# Side-chain changes in a minibinder against an Arcobacter phosphohistidine phosphatase

The target was a phosphohistidine phosphatase from Arcobacter sp.

Target sequence: MKKLYLLRHAKSSWEDSSLKDIDRPLNNRGKNQVKYMKEFVLKNNIKPDLILCSTSNRTKLTVNGIFDKKNCVFIDSLYHASSTEIMGIIKKVEKQIDSLMIIGHNPGLNEFAYGLINFENNIQTASLIEIDILIDDWKDFHKNDSKFVSYTNPPKKK

Starting binder sequence: MKDPIFAKLLKRFYEIHRKRIINFLGGTEETDKKLKAQMIEIKDKMIDYAQKNGIDPEILDQLF

Folding the sequences together gives this model.
Amino acid sequence: MKKLYLLRHAKSSWEDSSLKDIDRPLNNRGKNQVKYMKEFVLKNNIKPDLILCSTSNRTKLTVNGIFDKKNCVFIDSLYHASSTEIMGIIKKVEKQIDSLMIIGHNPGLNEFAYGLINFENNIQTASLIEIDILIDDWKDFHKNDSKFVSYTNPPKKK
Amino acid sequence: MKDPIFAKLLKRFYEIHRKRIINFLGGTEETDKKLKAQMIEIKDKMIDYAQKNGIDPEILDQLF
């Protein structure tokens, strides 16, 4: 059995209009969301064996703020990845990885979660979806082996 | 949305989004690459327009 985590980046800043989208940092609410999720993953002993993260600044700041010690690979194709791209990336993960986290963007995360576990809600910033995958090897990953476990959304005012 | 230009861009964004959902259910990787390029183009236009015209950034946060 494998475990899959989906995490959307924390809330980003629109204050500097000279920045390209890929370079936008977190805003103050996003920094508070990161602080909350750091405490949440520590309390719940969430330690993914591998984190695959988009190369955008907002996803980098999210993962680096939540996890102090991590096995994280930054992947260019996760920037605005479709559900098909996400699927293809997951299928290349090595067999010995038992828990995997994907850190990315909407609408691709929404599409992927909907297709995988019929998750009908918009994935909020810094929100975490936990999914159990009934497989032994990521190369055999497909839609029909997935079970929704939980959705965690940081509070808006704390 | 009261801004007609942004509303048109948003409508086009949702049209592309719907096509990517349909393509995930039964389409191909090649078709998704084309839709991704269109979505990125519309996204960039929406961001540029919104920043120049004071569109509420919370709307952009819901999309990206």

All structures and effects on binding described here were computational predictions, and none was measured.

## Asp61 to Tyr

Asp61, in the binder's third helix, formed a salt bridge with the target's Lys11, a hydrogen bond with its Trp14 and a backbone hydrogen bond with its Arg8. Replacing it with tyrosine was predicted to impair binding relative to the starting design, which remained the reference. The candidate could not be placed reliably on the target, perhaps because the ring was too bulky for this polar site.

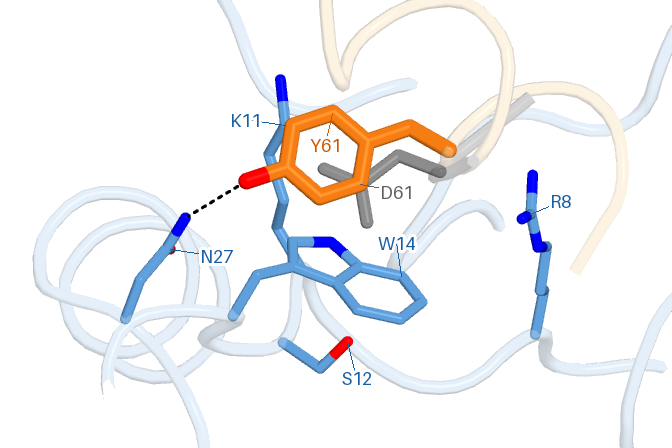
Asp61 to Tyr near the target's Arg8, Lys11 and Trp14, with the old side chain gray, the new one orange and target residues blue. Each close-up shows one of several predicted models, with close polar atoms joined by dashes; the text goes by what most predictions agree on, which may be fewer bonds.

## Glu58 to Tyr

In the same helix, Glu58 formed salt bridges with the target's Lys11 and Arg29. Tyrosine here was predicted to improve binding greatly, and the candidate became the reference.

Tyr58 made no lasting contact with the target, so its own interactions did not explain the gain. Elsewhere, the binder's Arg20 gained a salt bridge to the target's Glu111, and its Ile21 packed against the target's Tyr114, while other contacts lapsed, including a salt bridge from binder Lys43 to target Asp21. The benefit may have come from this rearrangement.

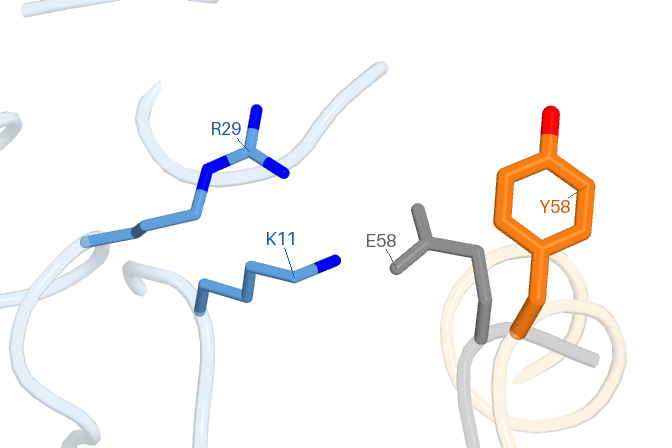
Glu58 to Tyr, with the target's Lys11 and Arg29.

## Gln62 to Ser

Gln62, also in the third helix, hydrogen-bonded to the target's Asn122 through both side-chain and backbone interactions. The change to serine was predicted to be very harmful and was dropped. No dependable binding arrangement emerged, possibly because serine was too short to reach that target residue.

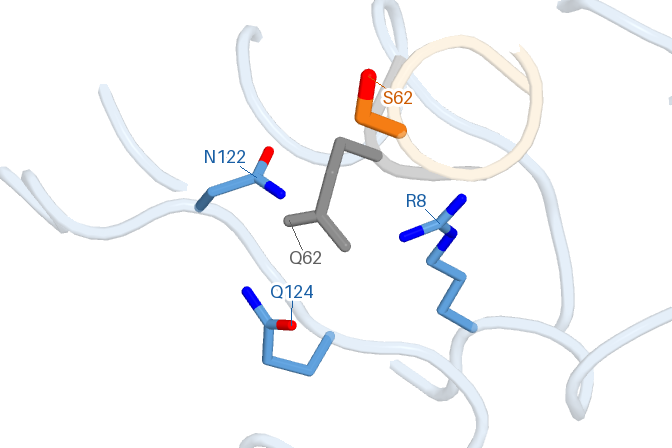
Gln62 to Ser, with the target's Arg8, Asn122 and Gln124.

## Phe24 to Leu

From the binder's first helix, Phe24 lay against the target's Ser83, Thr84, Met87, Phe112, Gly115 and Lys143. Leucine was predicted to impair binding severely, so the reference stood. Of these partners, Leu24 kept only Ser83 and Thr84. Hydrophobicity alone was apparently insufficient without the length and flat face of the ring.

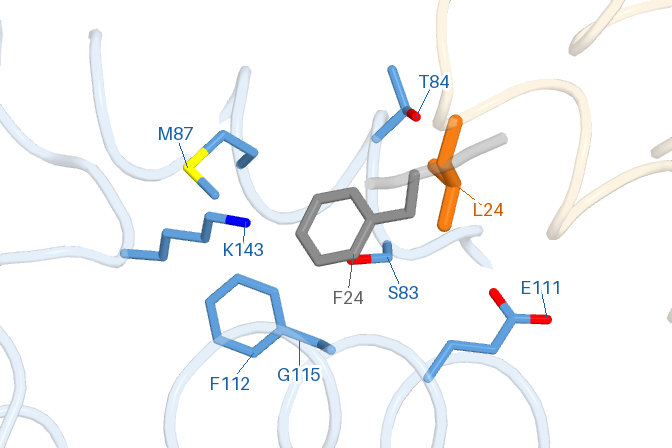
Phe24 to Leu, with target residues including Ser83, Thr84, Met87 and Phe112.

## Leu60 to Asn

Leu60, in the third helix, packed against the target's Trp14. An asparagine there was predicted to be highly harmful and was not kept. Asn60 had no steady partner, and the binder shifted, losing its Arg20 and Ile21 contacts with the target's Glu111 and Tyr114. A small polar amide was probably a poor substitute for leucine against the indole ring.

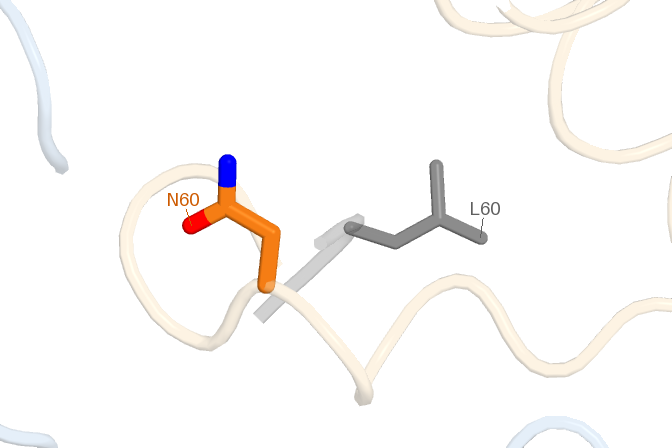
Leu60 to Asn, with the old binder overlaid on the new pose and no target residue near enough to draw.

## Asp61 to Asn

This change removed the charge from binder Asp61, which contacted the target's Arg8, Lys11 and Trp14. It was predicted to be harmless but offered no advantage, and aspartate stayed. Asn61 lost the salt bridge while keeping the bonds to Arg8 and Trp14. Together with the tyrosine result, this suggested that a compact polar shape mattered more than charge.

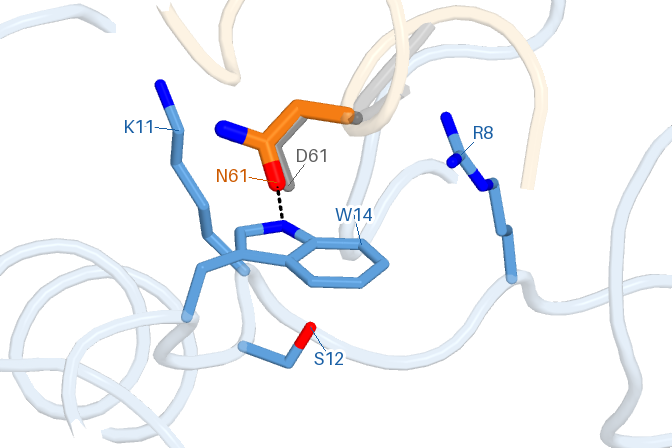
Asp61 to Asn, with the target's Arg8, Lys11, Ser12 and Trp14.

## Gln62 to Glu

Binder Gln62, the hydrogen-bonding partner of the target's Asn122, was next exchanged for glutamate. The candidate was predicted to bind far more poorly than the reference and was discarded. Its position on the target was uncertain. Since glutamate matches glutamine in length, the negative charge was a plausible cause.

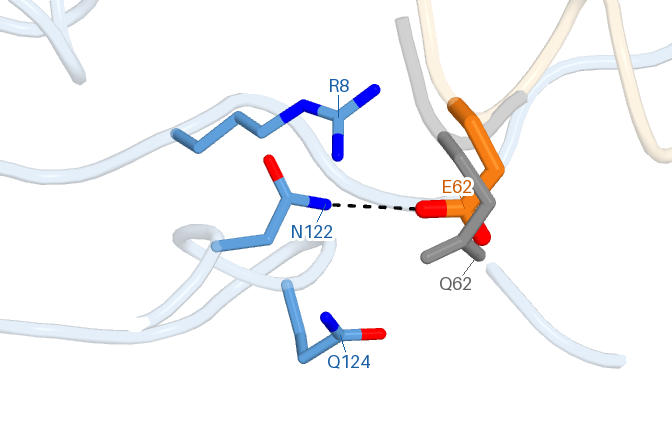
Gln62 to Glu, with the target's Arg8, Asn122 and Gln124.

## Leu63 to Val

Leu63, near the end of the third helix, only grazed the target's Asn106 and Pro107. Valine was predicted to impair binding sharply and was rejected. No reliable complex was obtained, which such marginal contacts could not explain. Valine branches close to the backbone and may have unsettled the helix.

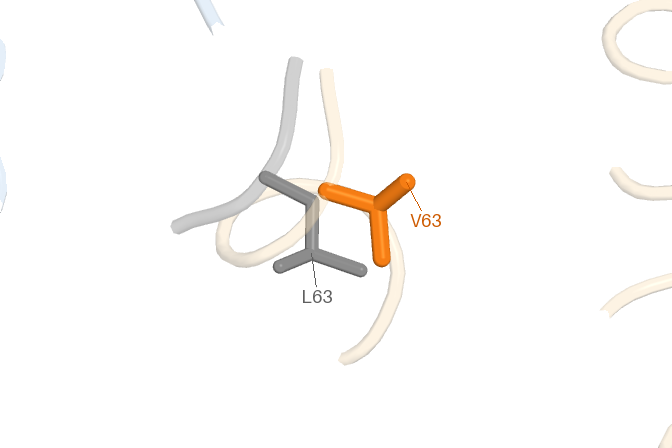
Leu63 to Val, with no target residue close enough to be shown.

## Gln51 to Tyr

Gln51, in the binder's second helix, rested against the target's Ser17. Tyrosine was predicted to be strongly harmful, leaving the reference unchanged.

Tyr51 kept that contact, packed against the target's Trp14 and hydrogen-bonded to its backbone. However, the binder's Asp32, Gln62 and Phe64 lost interactions with the target's Thr84, Asn122 and Pro107, respectively. Accommodating the ring may have cost more across the interface than it gained locally.

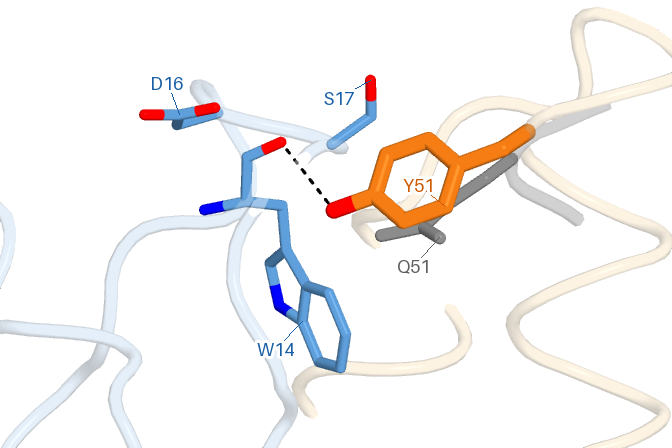
Gln51 to Tyr, with the target's Trp14, Asp16 and Ser17.

## Asp44 to Tyr

Asp44, in the second helix, had no consistent contact with the target. The change to tyrosine was predicted to be helpful, and this candidate, which also carried Tyr58, became the reference.

Tyr44 packed against the target's Asp21 and His80 and hydrogen-bonded to its Tyr79. The binder's Lys36 and Ile40 also came to rest on His80, and its Lys43 regained the salt bridge to Asp21. Tyrosine probably bridged a gap that aspartate could not, while removing a negative charge near an acidic target residue.

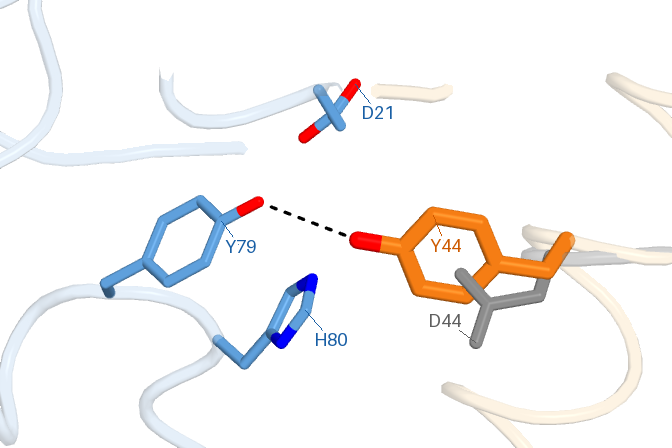
Asp44 to Tyr, with the target's Asp21, Tyr79 and His80.

## Lys43 to Asn

The neighbouring binder residue, Lys43, paired with the target's Asp21 and both packed against and hydrogen-bonded to its His80, despite lying near the like-charged Arg58. Asparagine was predicted to impair binding markedly and was not adopted. Asn43 merely brushed His80, and the binder's Lys36, Ile40 and Tyr44 each lost a packing contact. Lysine's reach and charge seemed to hold this cluster together.

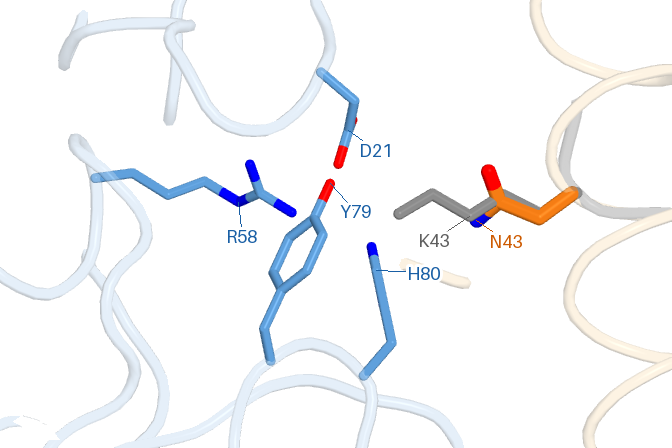
Lys43 to Asn, with the target's Asp21, Arg58, Tyr79 and His80.

## Leu25 to Asn

Leu25, in the first helix, made only glancing contact with the target's Gly115 and Lys143. With asparagine, predicted binding was essentially unchanged, and the reference kept leucine. Both Asn25 and the backbone of binder Phe24 gained hydrogen bonds to Lys143. Such bonds at an interface edge probably added little, because water competes for the same groups.

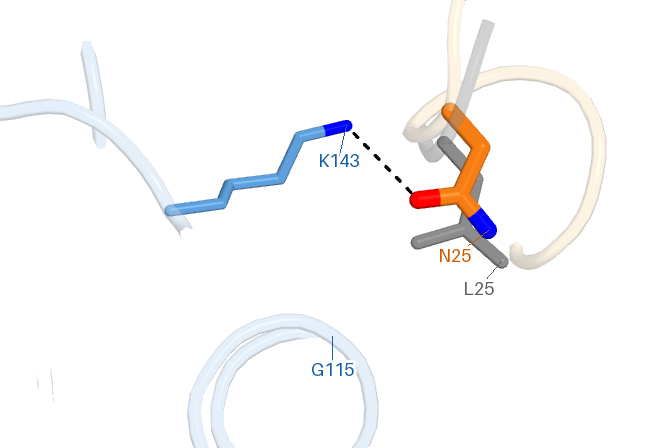
Leu25 to Asn, with the target's Gly115 and Lys143.

## Phe13 to Tyr

Phe13, also in the first helix, packed against the target's Pro107. Adding a hydroxyl to make tyrosine was predicted to be very harmful, so phenylalanine remained. The candidate found no convincing position on the target. The hydroxyl may have been crowded or buried without a partner.

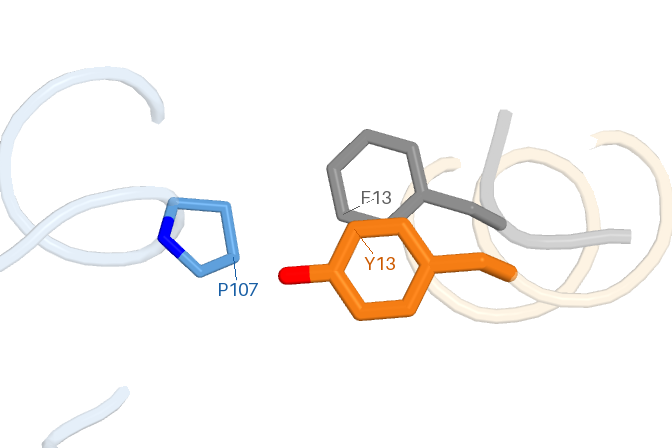
Phe13 to Tyr, with the target's Pro107.

## Phe24 to Gln

Binder Phe24, which covered the target patch around Met87 and Phe112, was changed to glutamine. A large loss of binding was predicted, and the candidate was set aside. Gln24 packed only against the target's Thr84, and the binder's Arg20 switched its salt bridge from the target's Glu111 to Glu85. As with leucine, the likely problem was the missing aromatic surface.

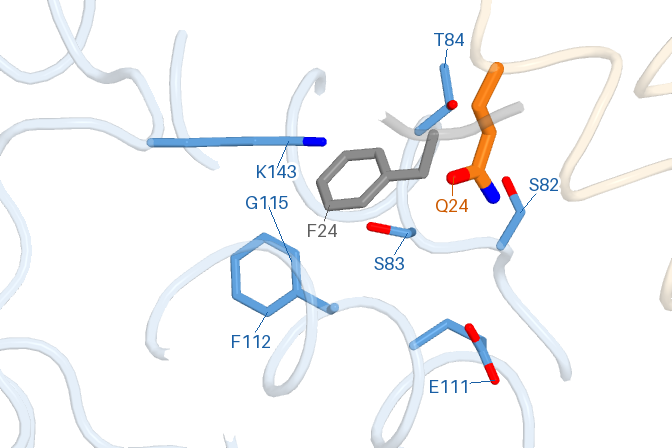
Phe24 to Gln, with target residues including Thr84, Glu111 and Phe112.

## Gln62 to Tyr

In the current reference, binder Gln62 hydrogen-bonded to the target's Asn122 and Gln124. Tyrosine was predicted to be harmless, though no better, and was not carried forward. Tyr62 packed against Asn122 and had backbone hydrogen bonds with that residue and the target's Arg8. Packing apparently replaced the side-chain bonds, and the three substitutions together suggested a preference for a long, uncharged residue.

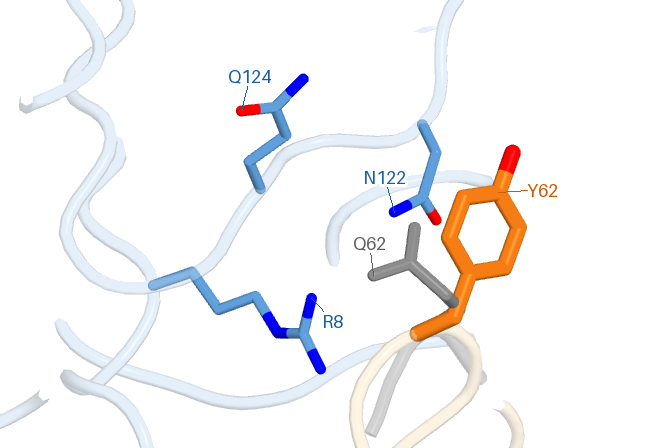
Gln62 to Tyr, with the target's Arg8, Asn122 and Gln124.

## Asp61 to Tyr alongside Tyr44 and Tyr58

In this background, binder Asp61 packed against the target's Lys11, formed a salt bridge with it and kept the backbone bond to the target's Arg8. Tyrosine was predicted to impair binding greatly, and the reference was retained. The binder again lacked a trustworthy placement, consistent with a site too tight for the ring.

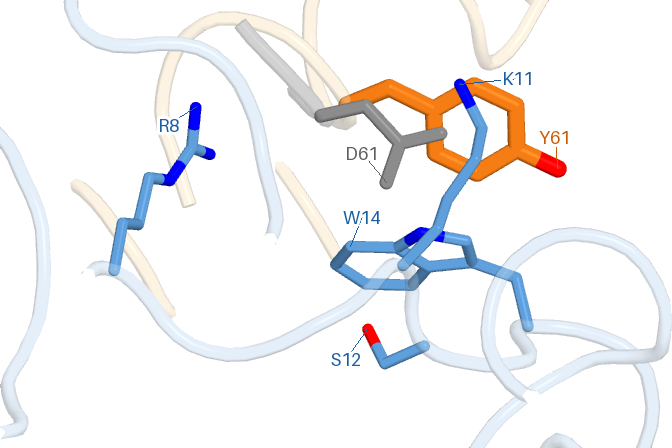
Asp61 to Tyr, with the target's Arg8, Lys11, Ser12 and Trp14.

## The resulting design

The best design combined Glu58 to Tyr with Asp44 to Tyr. Its interface was modelled with confidence, and it was predicted to bind far better than the starting design.

Final binder sequence: MKDPIFAKLLKRFYEIHRKRIINFLGGTEETDKKLKAQMIEIKYKMIDYAQKNGIDPYILDQLF

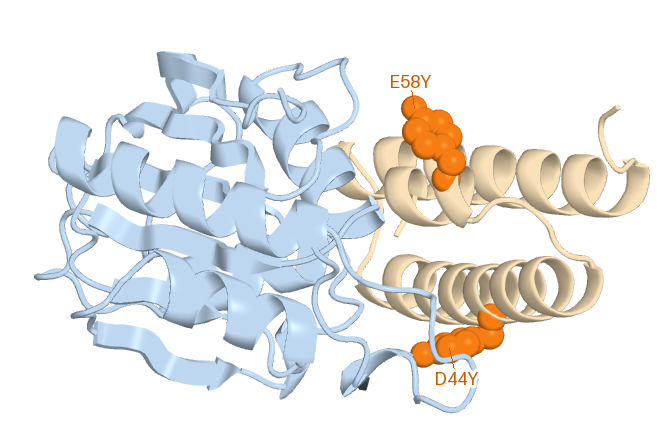
The final complex, with the target pale blue, the binder pale orange and the side chains that differ from the start as orange spheres.

## What the target wanted from a binder

On the binder's first helix, the predictions favored phenylalanine at position 24, over the target's Met87 and Phe112, and at position 13, against its Pro107. On the second, they favored a long, positive residue at 43 and tyrosine at 44, engaging the target's Asp21, Tyr79 and His80. On the third, they favored leucine at 60 against the target's Trp14, a compact polar residue at 61 and a long, neutral one at 62 beside the target's Asn122. Tyrosine was preferred to glutamate at 58, and leucine to valine at 63, although direct contacts explained neither preference.

The predictions argued against smaller side chains at binder positions 24 and 43, asparagine at 60, serine or glutamate at 62, and tyrosine at 13, 51 or 61. Position 25 tolerated either leucine or asparagine. New contacts were best judged across the whole interface, since a residue could gain partners while the design as a whole was predicted to bind less well.